Designing a nanobody against a TonB C-terminal domain-containing protein from Myxococcota

Target sequence: MRARQCLCAAGLVLLAGCAHGSSSSAKASARQAVVEAKLPELQSCWSELPADQRTRAGSLLFAVDIRRNGAVDWVTLEVDELGVPALSACAVRRIKRWRFPEDRRQTIQFGVGFAP

Starting nanobody, numbered sequentially rather than by an antibody scheme: EVQLVESGGGLVQAGDSLRLSCTASGRTASIQVAAWFRQAPGKEREFVSVIILRLGRTDYADSVRGRFSISADSAKNTVYLQMNSLKPEDTAVYYCAVAKFWVLDTIPEPSQYDHWGQGTQVTVSS

Folding the sequences together gives this model.
Amino acid sequence: MRARQCLCAAGLVLLAGCAHGSSSSAKASARQAVVEAKLPELQSCWSELPADQRTRAGSLLFAVDIRRNGAVDWVTLEVDELGVPALSACAVRRIKRWRFPEDRRQTIQFGVGFAP
Amino acid sequence: EVQLVESGGGLVQAGDSLRLSCTASGRTASIQVAAWFRQAPGKEREFVSVIILRLGRTDYADSVRGRFSISADSAKNTVYLQMNSLKPEDTAVYYCAVAKFWVLDTIPEPSQYDHWGQGTQVTVSS
């Protein structure tokens, strides 16, 4: 029987825990961190609108298709409560340039709220 | 400014129920998500439950799934946590938190949230 003992990174042979595989939760947290770090770009899209286009509160919901290499392939605006084409166009352009950690190809959804 | 005030905590016996409330005031219009976290003595703040306000979609930590229920009343700017079948290990300070963004398929982390309440103590005796 082939030895199946975990190769642990700790310096202690006897009590080193099992191997640490990358978890799907760690990768999901890293994707969330990208969105969080890039929120100021979306805020800029909002703040650069003429004042008469920033009078209502609402949210945008995006579906973002991410390639295995982390590049954004496609952005879909799923919900647009504000109906301001300049805002959504700006946001889509910004999101298309985002880079995520490398992982399987997948689509994530996120929502962001704006208010006057 | 957003201000959050929690209420409804207290001392109860194992098996009892409590309902926590979190009322938001101030500039609340951009809030997209509300969550409950808790912190027991000597432990890190941990996720309990989240609601995505626009979708009504909810999620729970495994340790409370099936016992706790999160809901919201947008007319009152209030989020609730109904806690049933309480156990001594549920003893903690419970915090309400809100943010202006959310991402599906992520574990909610405290750093994601923009505004926090001061917390309400829940103590469950055996």

All structures and binding outcomes here are computer predictions, not measurements.

Step 1. Ser111Asn, in the binder's CDR3, is predicted to bind worse than the starting design, which is our first reference. The serine only grazes target Glu36, and the variant cannot be placed reliably on the target. So faint a contact does not explain the loss.

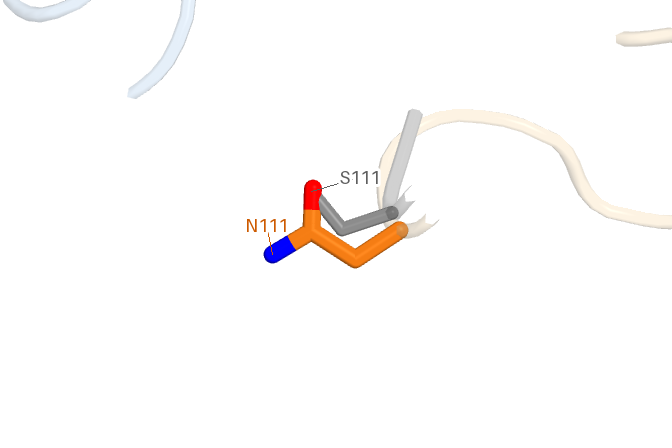
Ser111Asn overlaid on the reference pose, with the old side chain gray and the new one orange; target residues, blue in close-ups, are too distant to appear here. Each close-up shows one of several predicted models, with close polar atoms joined by dashes; the text counts only contacts that most of the models share.

Step 2. Asp105Gln, also in CDR3, gives worse predicted binding. The aspartate lies just within reach of target Ala28, while the glutamine variant has no dependable structure. Glutamine is longer and neutral, so either shape or charge could matter.

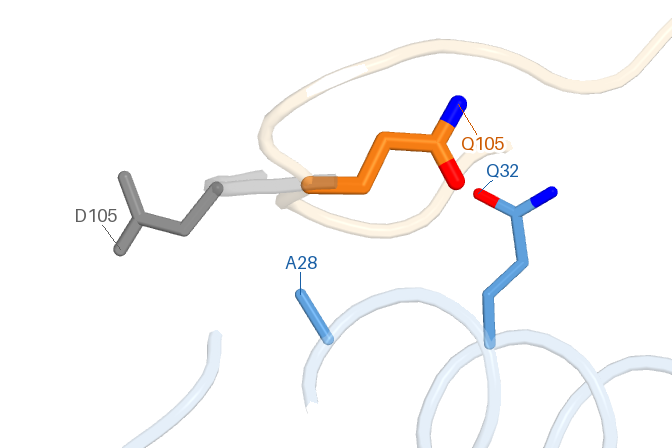
Asp105Gln overlaid on the reference pose, beside target Ala28 and Gln32.

Step 3. With Asp105Tyr, the binder is again predicted to bind worse. A large aromatic ring replaces the small acid near target Ala28, and its placement is uncertain. Tyrosine and glutamine both add bulk and remove a negative charge, so these two explanations remain entangled.

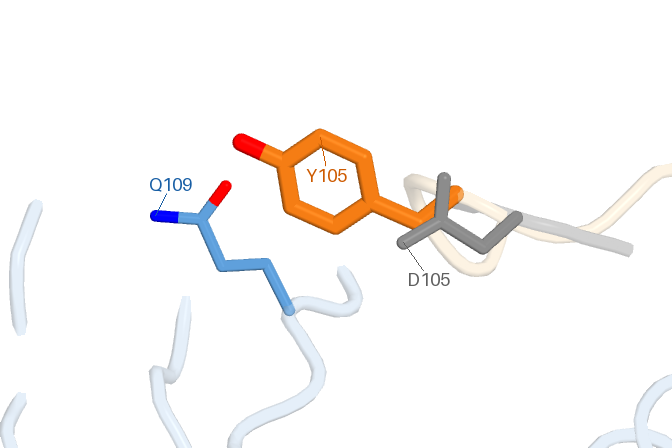
Asp105Tyr, shown with target Gln109.

Step 4. Thr106Glu is predicted to bind worse than the reference. This CDR3 threonine rests against Ala28 and Gln32 on a target helix and hydrogen-bonds to the latter. The variant's contacts are unresolved, but glutamate's longer, charged side chain plausibly cannot reproduce that close fit.

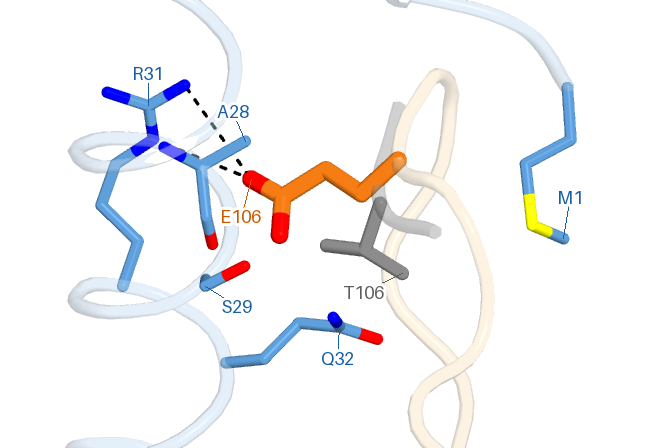
Thr106Glu among target Met1, Ala28, Ser29, Arg31 and Gln32.

Step 5. Predicted binding is far worse for Phe101Gly. The CDR3 phenylalanine covers Val35, Glu36 and Leu39 further along the target helix, and without it no convincing complex emerges. Glycine removes the hydrophobic ring and makes the backbone more flexible, and either change could contribute to the loss.

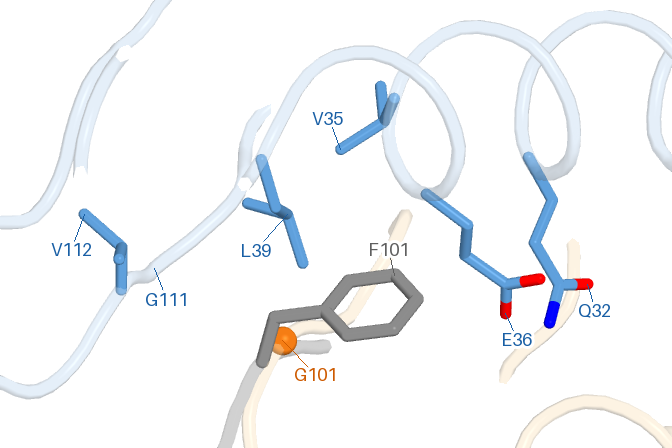
Phe101Gly with nearby target residues, including Val35, Glu36 and Leu39.

Step 6. Asp105Ser is predicted to bind worse. It is unclear what becomes of the marginal contact with target Ala28, since the variant has no trustworthy placement. Serine is small, however, so bulk cannot explain all three substitutions here. Their shared loss of negative charge is the likelier cause.

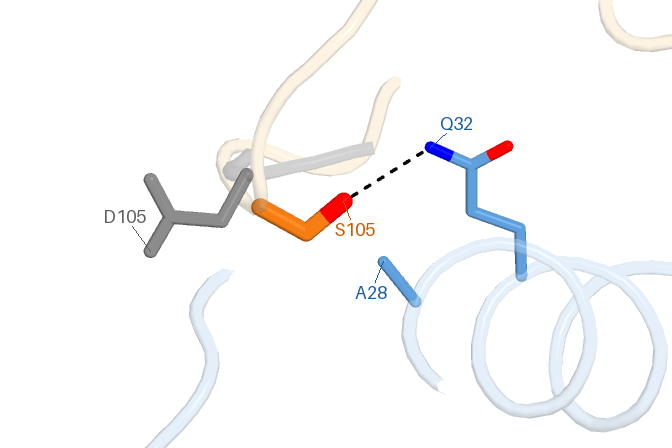
Asp105Ser next to target Ala28 and Gln32.

Step 7. Gln32Met, in the binder's CDR1, is predicted to bind worse. The glutamine lies against Val112 and Gly113 on a target strand, whereas methionine's contacts cannot be assigned. The two side chains are similar in size, which suggests that the polar amide matters.

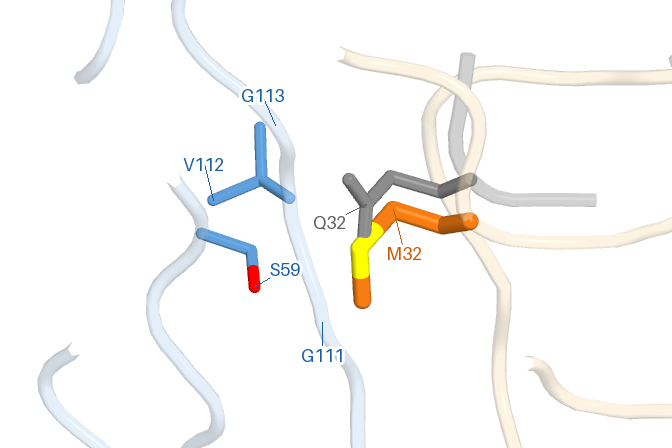
Binder Gln32Met with target Ser59, Gly111, Val112 and Gly113.

Step 8. Leu104Pro makes predicted binding far worse, and the starting design remains the reference. The CDR3 leucine touches target Gln109, and their backbones share a hydrogen bond. Proline has no backbone NH and restricts the chain's shape, so it probably disrupts this strand pairing, although no reliable structure of the variant confirms that.

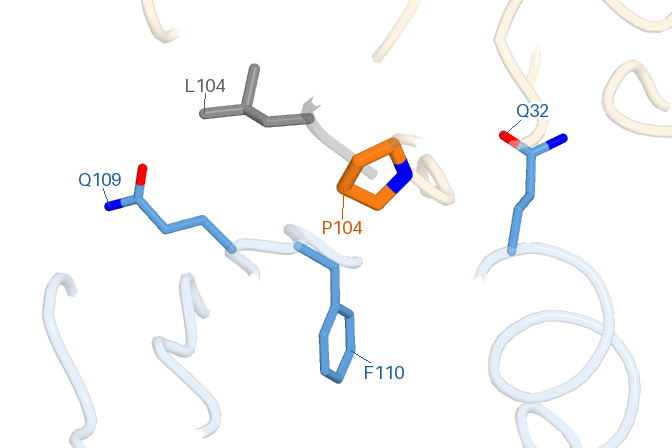
Leu104Pro overlaid on the reference pose, with target Gln32, Gln109 and Phe110.

Step 9. Gln112Leu, in CDR3, is predicted to bind far better and becomes the reference. The old glutamine both touches and hydrogen-bonds to target Gln32; leucine keeps the contact without the bond. The binder also repositions. Its Arg54 now meets target Ser59, its Phe101 reaches target Gln32, and its Asp105 forms a salt bridge with target Arg31, consistent with the earlier preference for an acid. Two hydrogen bonds disappear elsewhere, from binder Arg27 to the backbone of target Pro116, and between the backbones of binder Lys100 and target Gly113. The gain may therefore reflect the new seating as much as leucine's own contact.

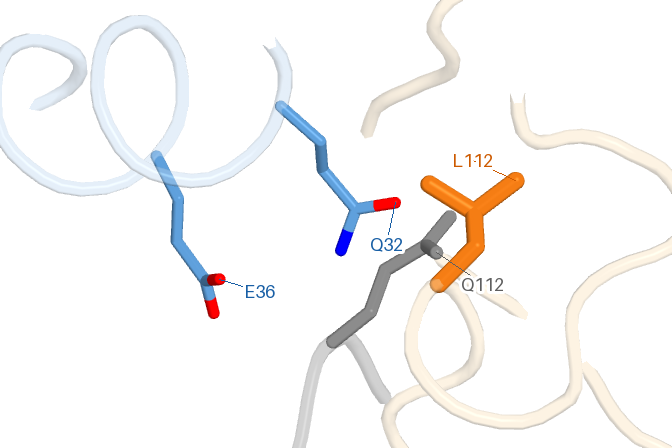
Gln112Leu beside target Gln32 and Glu36.

Step 10. Trp102His is predicted to bind far worse than the new reference. The CDR3 tryptophan spans target Leu61, Gln109, Phe110 and Gly111, and its backbone hydrogen-bonds to that of Gly111. The variant finds no well-defined position. Histidine could make the same backbone bond, so its smaller, more polar ring is the probable shortcoming.

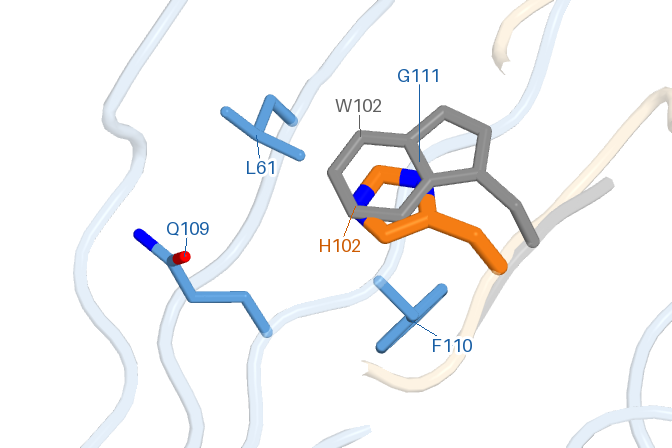
Trp102His with target Leu61, Gln109, Phe110 and Gly111.

Step 11. Arg54Tyr, in CDR2, leaves predicted binding about the same and is not carried forward. Both side chains lie against target Ser59 and Glu81, but only arginine forms a salt bridge with the glutamate. Either that charge pair adds little, or the ring's packing makes up for it.

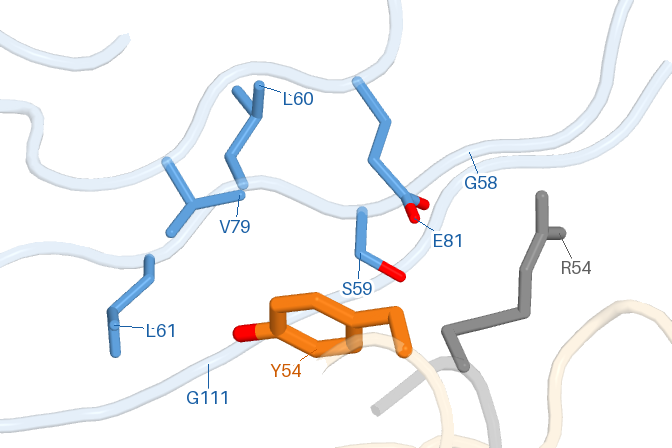
Arg54Tyr with surrounding target residues, including Ser59, Leu61, Val79 and Glu81.

Step 12. With Glu109Leu, the design is predicted to bind better, and this substitution joins Gln112Leu in the reference. The CDR3 glutamate scarcely reaches target Ser25, whereas leucine settles against it. A nonpolar side chain is easier to withdraw from water than a charged one, which may favor this closer contact with the helix.

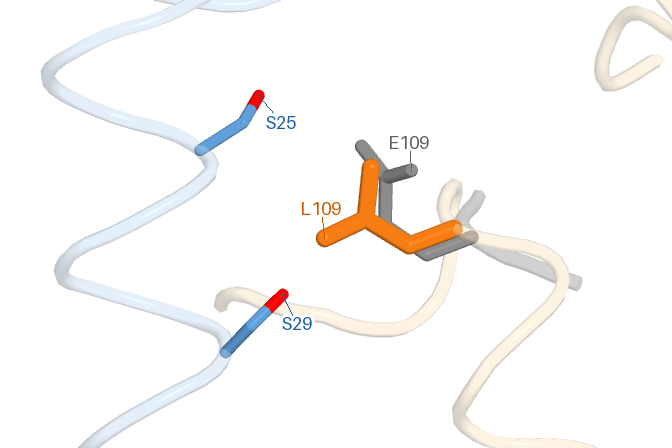
Glu109Leu near target Ser25 and Ser29.

Step 13. Predicted binding is essentially unchanged by Arg57Thr, so the reference keeps its arginine. Neither residue at this CDR2 position makes a consistent contact with the target. The binder's placement moves somewhat, but the side chain itself appears to contribute little.

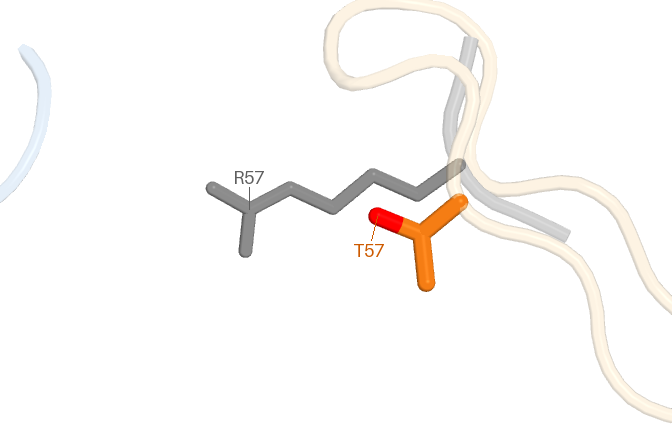
Arg57Thr, with no target residue near enough to be drawn.

Step 14. The binder's Gln32Arg variant is predicted to bind far worse. In the current reference, this glutamine hydrogen-bonds to target Ser59 as well as touching Val112 and Gly113. Arginine keeps the Ser59 bond and the Gly113 contact, leans on target Gly58 and Ser59, and hydrogen-bonds to the Gly58 backbone. However, it leaves Val112, the binder shifts, and binder Arg54 loses contact with target Ser59. Together with the methionine result, this suggests that a neutral amide suits the site. New contacts need not improve an interface if they displace existing ones.

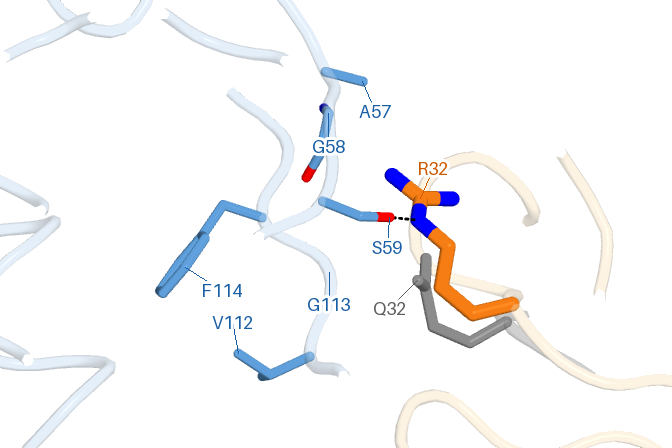
Binder Gln32Arg with target residues including Gly58, Ser59, Val112 and Gly113.

Step 15. Thr106Lys is predicted to bind far worse, and the reference stands. Threonine still sits against target Ala28 and hydrogen-bonds to target Gln32, while the lysine variant yields no credible arrangement. Since glutamate also lowers predicted binding, the position probably needs a short, neutral side chain rather than a long one of either charge.

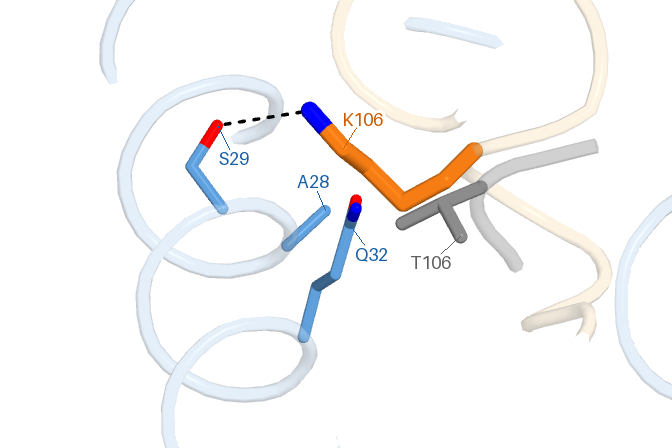
Thr106Lys beside target Ala28, Ser29 and Gln32.

The best design overall is Glu109Leu + Gln112Leu. It is predicted to bind far better than the starting nanobody, and its interface is modelled with confidence.

Final sequence: EVQLVESGGGLVQAGDSLRLSCTASGRTASIQVAAWFRQAPGKEREFVSVIILRLGRTDYADSVRGRFSISADSAKNTVYLQMNSLKPEDTAVYYCAVAKFWVLDTIPLPSLYDHWGQGTQVTVSS

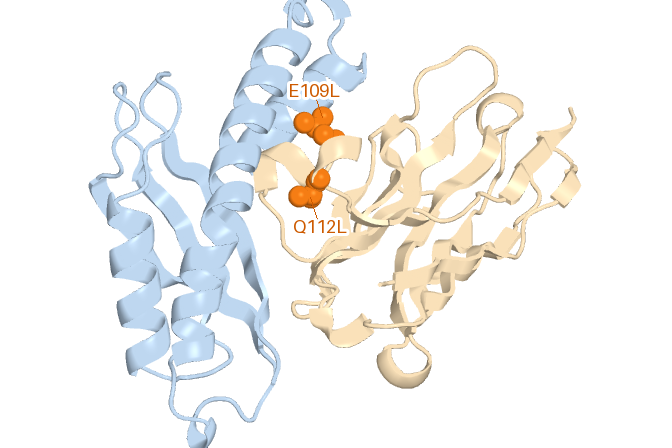
The whole final complex, with the target pale blue, the binder pale orange, and the side chains from Glu109Leu + Gln112Leu as orange spheres.

For this target, the predictions favor a CDR3 that grips both the helix and the strand carrying target Gln109 to Gly111. Large aromatic side chains anchor it, with binder Phe101 on the helix and Trp102 on the strand, while Leu104 supplies a backbone able to pair with that strand. Binder Val103 touches both surfaces, though no substitution tests it.

Along the helix, the favored binder residues are a short hydrogen-bonding threonine at 106, an acid at 105 facing target Arg31, and nonpolar leucines at 109 and especially 112. Serine is preferred to asparagine at 111, and CDR1 favors glutamine at 32. In CDR2, positions 54 and 57 each tolerate the one alternative tried.

The predictions argue against shrinking the binder's aromatic anchors, putting proline at 104, neutralizing 105, placing long charged side chains at 106, or trading the amide at 32 for methionine or arginine.